A tyrosine near the end of a helix, just ahead of a short strand, is the landmark of this site on the target, a bacterial mobilisation domain-containing protein from Bacillota. The binder has 72 residues, with three strands and a helix. All structures and mutation effects here are inferred by computation, not measured.

Target: MRETATNNSVQGEEIQKVNLVKISARINQKIDDVMREMAKEYGVSFSEVVRLAIDGHLEQYFGNVQYMDAEQGKEIRMRCALLGTEMQHIRNELNKIGVNVNQIAKWNNIEAEIVQLKQSMAGKTAKERYEIVERVQFLQKCQNEILLRVVQPSDIEEYVQRYERATEGVSKALWHIQG

Starting binder: GILFEEVVELPDGSILFIMTYRDSDGKIKTLVILAEPRDDDDDDDDDDRRRRYRMAVFFARLTARIVVALLN

In silico complex, binder last:
């Protein structure tokens, strides 16, 4: 996944609902350096980084900070890589399902037209019936072509279970360190 | 020196931020921050959830970078 800056696009939310006040404070130089680097990297103002830091603290978006030795960190990185692999498998299968749903909908719409055409043959002349039969045969050919394009996904449930196990592996590694 | 940063979303919606860095002694260390989910179903359209995700990741990354900077 690419970290594109969709946040670079000015967003149309209303900037007006909140009255902002100006504050000033002295802070540790190392903290200032980090905040300015983050502002530059994210394409936002320094003031916005400060506001997000305050809002994040008040909303308490994070849990405990955990310190690990190199071997523990290696295990976490390995388990995160496995999790990423299982996510990709699920994404691939969902794409196959999405393709199949669109094709099935097309197939069903054609089937509905075929049924209507067959029902309309009552009371028609022989010529009219022949034309209807030709149309139905054409539509049935289209349905067969759709069936040839349907992609058969693997069992999505298996990939979901593998993803859940990989996620549990990450949680257990953290739990072991926290314990 | 920061070597890498990774973000993992856990099944319960927690966000795990993992930073690998080299400390002042040259040893490789790993810092982990767990950002716990907010238990709130009423503001859960997809845009709000994605915004909260981005804010949590940003806050965790900022926090981790500050911690590492202060340790060095």
């Amino acid at each position: 996944m690419r970290e594109t800056a969709t946040n670079n696009s000015v967003q149309g939310e209303e900037i007006q609902k909140v009255n902002l006040v100006k504050i000033s404070a002295r802070i540790n130089q190392k903290i200032d350096d980090v905040m300015r680097e983050m502002a530059k990297e994210y394409g936002v103002s320094f003031s916005e980084v400060v506001r997000l830091a305050i809002d994040g603290h008040l909303e308490q978006y994070f849990g405990n900070v955990q310190y690990m030795d190199a071997e523990q960190g290696k295990e976490i990185r390995m388990r995160c890589a496995l999790l990423g692999t299982e996510m990709q498998h699920i994404r691939n299968e969902l794409n196959k399902i999405g393709v199949n749903v669109n094709q099935i909908a097309k197939w069903n719409n054609i089937e509905a037209e075929i049924v209507q055409l067959k029902q309309s043959m009552a009371g028609k002349t022989a010529k009219e019936r022949y034309e209807i039969v030709e149309r139905v045969q054409f539509l049935q050919k289209c349905q067969n072509e759709i069936l040839l394009r349907v992609v058969q996904p693997s069992d999505i449930e298996e990939y979901v279970q593998r993803y859940e196990r990989a996620t549990e592996g990450v949680s257990k590694a953290l739990w072991h360190i926290q314990g | 020196g920061i070597l890498f940063e990774e973000v993992v979303e856990l099944p319960d919606g927690s966000i795990l931020f993992i930073m690998t860095y080299r400390d002042s002694d040259g040893k490789i260390k790993t810092l982990v921050i767990l950002a716990e989910p907010r238990d709130d179903d009423d503001d859960d359209d997809d845009d709000d959830r994605r915004r909260r995700y981005r804010m949590a990741v940003f806050f965790a990354r900022l926090t981790a970078r500050i911690v590492v900077a202060l340790l060095n």

At the start, the binder's third strand pairs with target Q66 and M68, while its helix covers a largely hydrophobic surface running from target I31 to Y61 and F62. Each trial mutates the template, meaning the best binder so far.

With E36Q, M55E and R61K, predicted engagement of the target wanes. In the template, loop residue E36 only grazes the target, but on the helix M55 rests on target Y61, and R61 lies against target M38 and hydrogen-bonds to Y42. Lysine may not reproduce that bond, though the variant has no reliable pose to check.

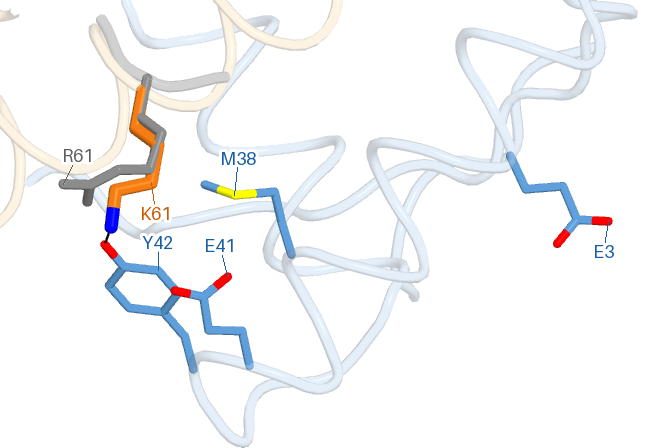
R61K beside target M38, E41 and Y42, with the old side chain gray, the new one orange and target residues blue. Dashes in these pictures mark polar contacts in a single prediction; some don't hold up in repeat predictions, and the text doesn't count them.

T30V, L31V and M55E make for a likely much poorer binder. On the paired strand, binder T30 touches target M68 and G73, and L31 touches V65. Valines keep the backbone groups needed for pairing, so a lost hydroxyl or shorter reach could matter, as could the new charge at 55.

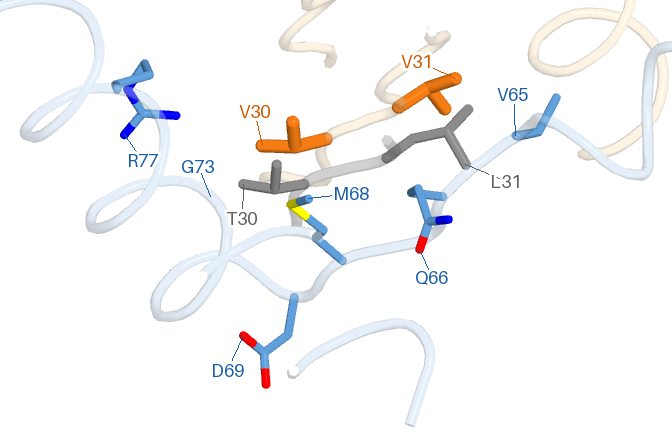
T30V and L31V near target V65, Q66, M68 and G73.

For E9D, A35S, A56V and R65H, predicted affinity falls steeply. Binder E9 and A35 have little or no contact, and A56 meets target Y61. Binder R65 forms a salt bridge with target E41, which a shorter, mostly neutral histidine would struggle to keep.

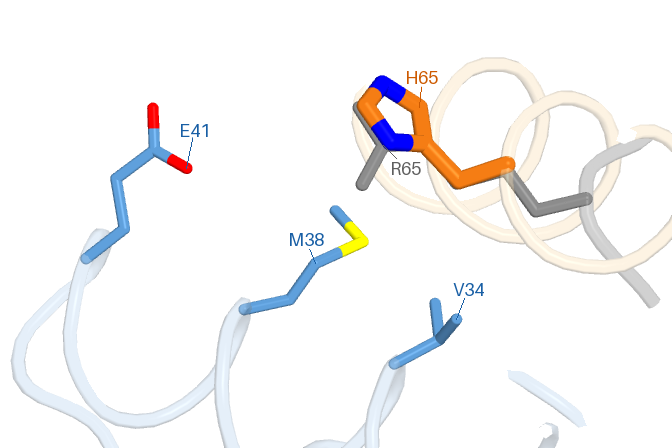
R65H with target V34, M38 and E41.

Engineered into the template, M55K, A56S and R61K loosen predicted binding. Two nonpolar neighbors of target Y61 turn polar, and the arginine bonded to target Y42 is replaced again. No dependable pose emerges to separate these effects.

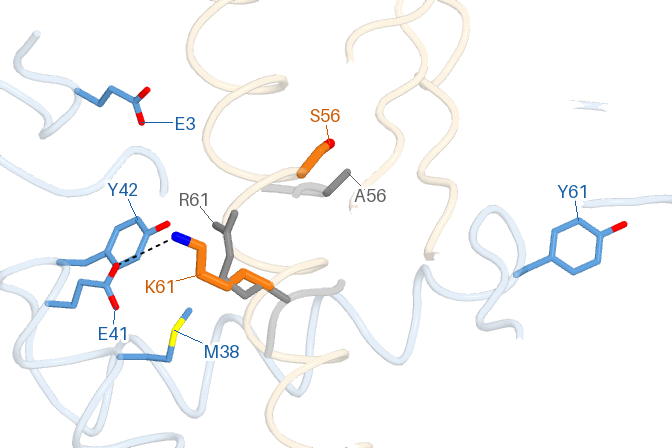
R61K and A56S with target M38, E41, Y42 and Y61.

The set I18F, I33V, A56S and F59L is predicted to far outperform the template. On the second strand, F18 keeps the contacts with target I76 and C80 and adds R77. On the helix, L59 gives up target A53, H57 and F62, keeps G56, and picks up L58 and Y61.

The pose shifts too: binder S56 largely leaves target Y61, V33 and A35 settle against it, and L34 gains backbone hydrogen bonds to target N64. Smaller side chains at 33 and 59 may allow this longer strand pairing, but no mutation is isolated. All four enter the template.

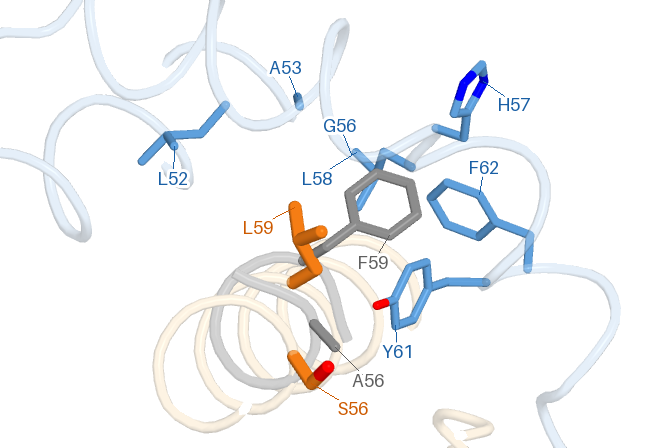
F59L and A56S among target A53, G56, L58, Y61 and F62.

With I28M, L31Y and L62F, modelled engagement drops sharply. Binder I28 only brushes target A70, whereas L31 sits on target V65 and Y67, and helix residue L62 nestles among target M35, M38 and L58. Aromatic rings may be too bulky for those two spots.

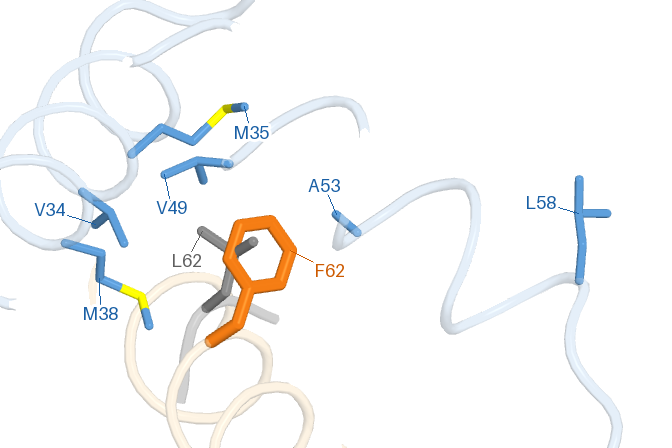
L62F amid target M35, M38 and L58.

M55Y, A60K, R65L and I66Y give what is likely a far weaker binder. Binder M55, A60 and I66 touch target L52, Y61 and the I31/V34/F62 cluster, respectively. Larger replacements could crowd this helix face, and leucine at 65 cannot form the salt bridge to target E41.

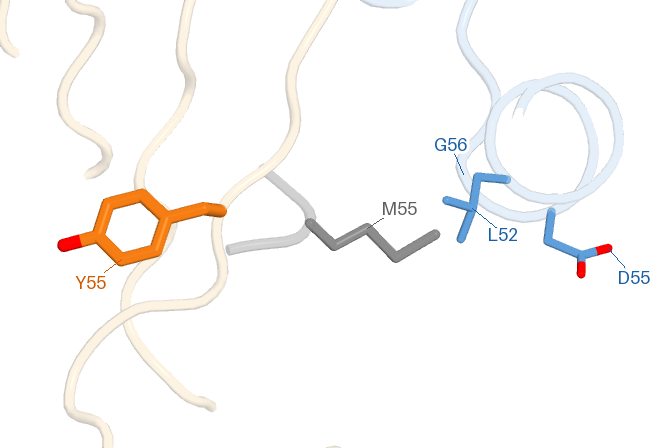
M55Y, overlaid on the template's pose, near target L52, D55 and G56.

For D12W, L70V and L71Y, computed affinity declines heavily. Binder D12, in a loop, has no stable contact, and L71 just skims target Y67. Binder L70 covers target K30 and I31, which valine may be too short to reach.

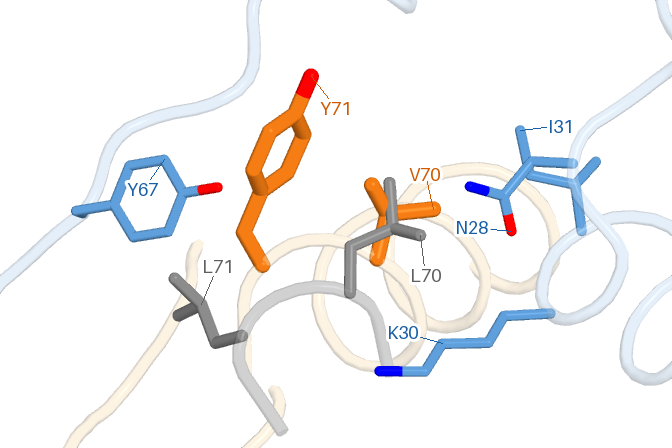
L70V and L71Y near target K30, I31 and Y67.

Introducing L16A, A35L and A60G greatly loosens predicted binding. Binder L16 is marginal to the interface, but both alanines lie against target Y61. Leucine demands more room there, while glycine removes a methyl group and tends to destabilize helices.

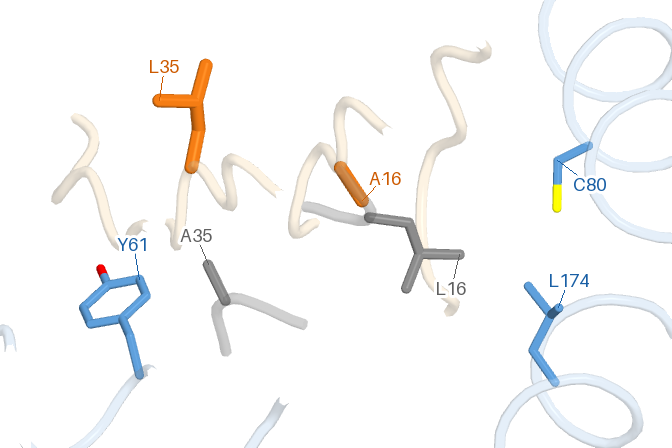
A35L and L16A, placed on the template's pose, with target Y61, C80 and L174.

The combination E6W, L16W, F58V and A60L is expected to underperform the template badly. Binder E6 and L16 make only glancing contacts, but the F58 ring spans target M38, Y42, V49 and L52. Valine probably underfills that pocket, and leucine at 60 may crowd target Y61.

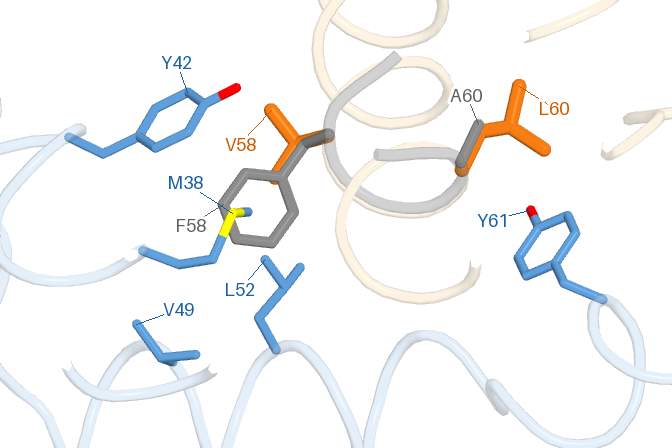
F58V and A60L with target M38, Y42, V49, L52 and Y61.

With L31M, V33A and I66L, predicted engagement weakens markedly. Binder L31 and V33 meet target V65, Y67 and Y61, while I66 fits against target I31, V34 and F62. All stay hydrophobic, so shape may matter as much as greasiness, although no trustworthy pose confirms it.

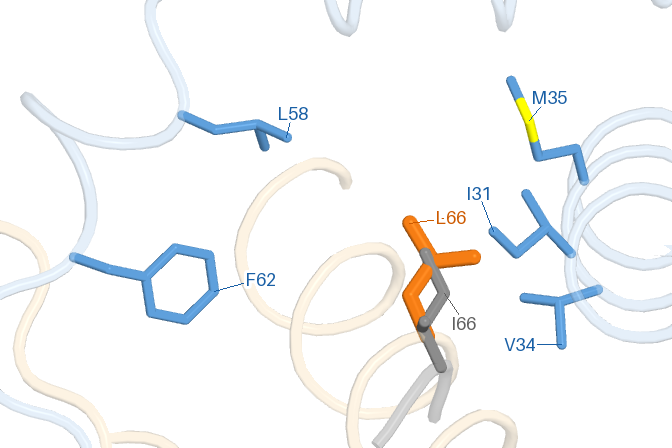
I66L among target I31, V34 and F62.

M19Q, T20D and T63A yield a likely better binder. Position 19 has no steady contact before or after, D20 drops a faint one with target R77, and A63 keeps target F62 while releasing Y61. Elsewhere, binder K29 gains a salt bridge to target D69. Alanine's helix preference may help, but the contacts don't reveal which mutation is responsible. All three are carried forward.

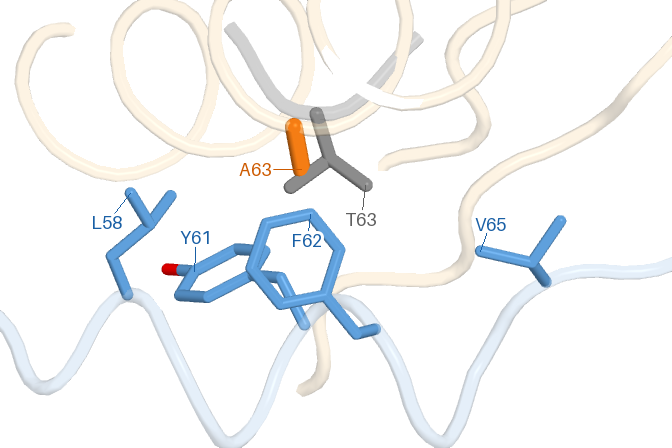
T63A beside target L58, Y61 and F62.

For T30V, R54A and A60S, expected affinity plunges. Binder R54 has no lasting target contact. The other two mutations remove a hydroxyl beside target M68 and G73 and add one against target Y61, and either could disturb a close fit.

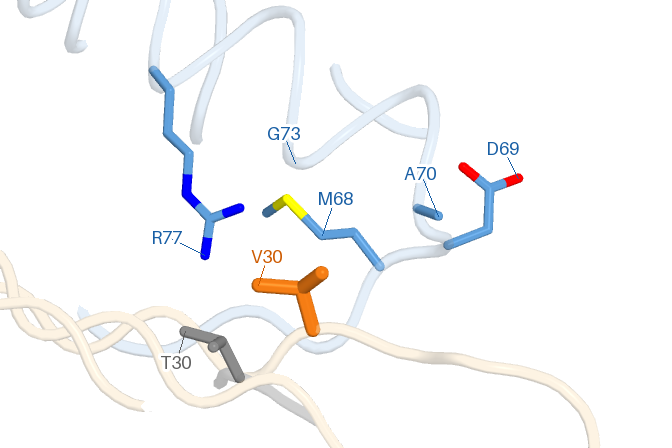
T30V near target M68, D69 and G73.

Built into the template, F18E, T30I and R65M substantially loosen modelled binding. Binder E18 loses the ring's contacts with target I76 and R77, and I30 keeps its backbone bond to target M68 but leaves G73. M65 still lies on target V34 and M38, adding E37, while binder R61 takes over the salt bridge to E41. The bridges from binder E6 to target R77 and binder K29 to target D69 also disappear, suggesting that the sheet's grip suffers.

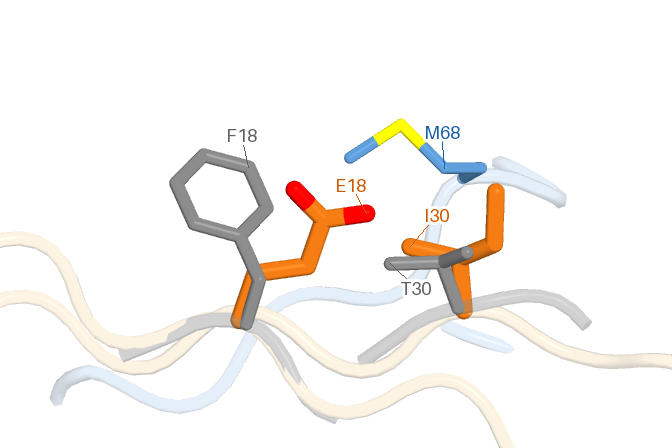
T30I and F18E with target M68, the template overlaid on the variant's pose.

The set F4S, R38E, D46E and M55K roughly matches the template in predicted binding. Binder S4 loses contact with target R77, K55 only grazes target L52, and neither E38 nor E46 holds the target. A new salt bridge from binder D20 to target R77 may offset losses that include the K29 bridge. Lysine at 55 is thus tolerated in this context, but the template stays.

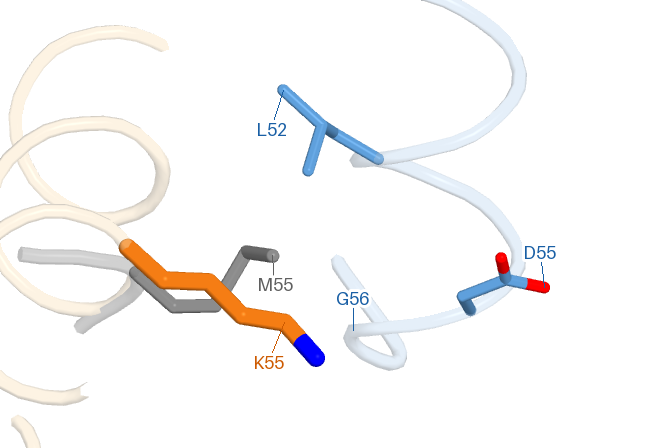
M55K near target L52, D55 and G56.

With L10Y, L31H and L70D, computed engagement fades drastically. These binder leucines cover target C80, V65/Y67 and I31, respectively. More polar replacements, especially a charged aspartate, seem poorly suited to such surfaces, though no reliable pose shows which hurts.

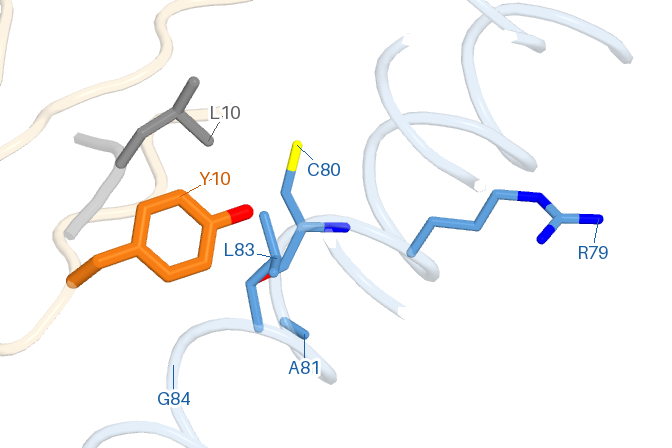
L10Y, superimposed on the template's pose, near target C80, L83 and G84.

The best design overall carries I18F, M19Q, T20D, I33V, A56S, F59L and T63A. It is predicted to bind far better than the start, with a confidently modelled interface.

Final binder: GILFEEVVELPDGSILFFQDYRDSDGKIKTLVVLAEPRDDDDDDDDDDRRRRYRMSVFLARLAARIVVALLN

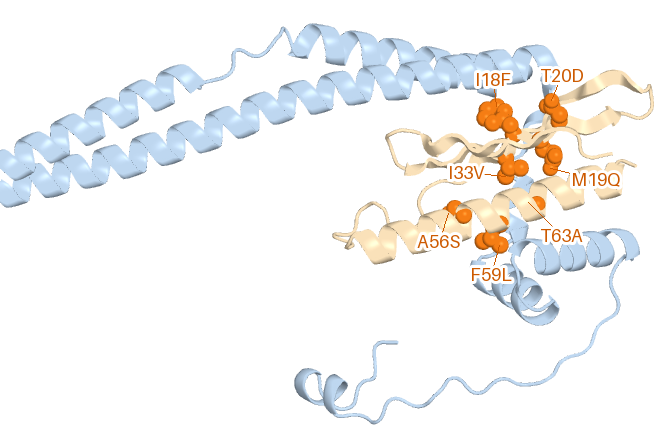
The final complex, with the target pale blue, the binder pale orange and the mutated side chains as orange spheres.

The predictions favor a binder whose residues 30, 32 and 34 pair through their backbone with target M68, Q66 and N64, with threonine at 30, leucine at 31 and phenylalanine at 18 against target I76 and R77. Around target Y61 and F62, they favor compact nonpolar side chains: binder V33, A35, L59, A60 and A63. Along the binder helix, they favor keeping F58 in its pocket, L62, I66 and L70 on the hydrophobic surface, and R61 and R65 facing target Y42 and E41.

Binder positions 4, 38, 46 and 55 look more forgiving. Since mutations always came in groups, the cautions are inferences: avoid crowding target Y61, shrinking F58, replacing the two arginines, or putting charge where the binder covers hydrophobic residues.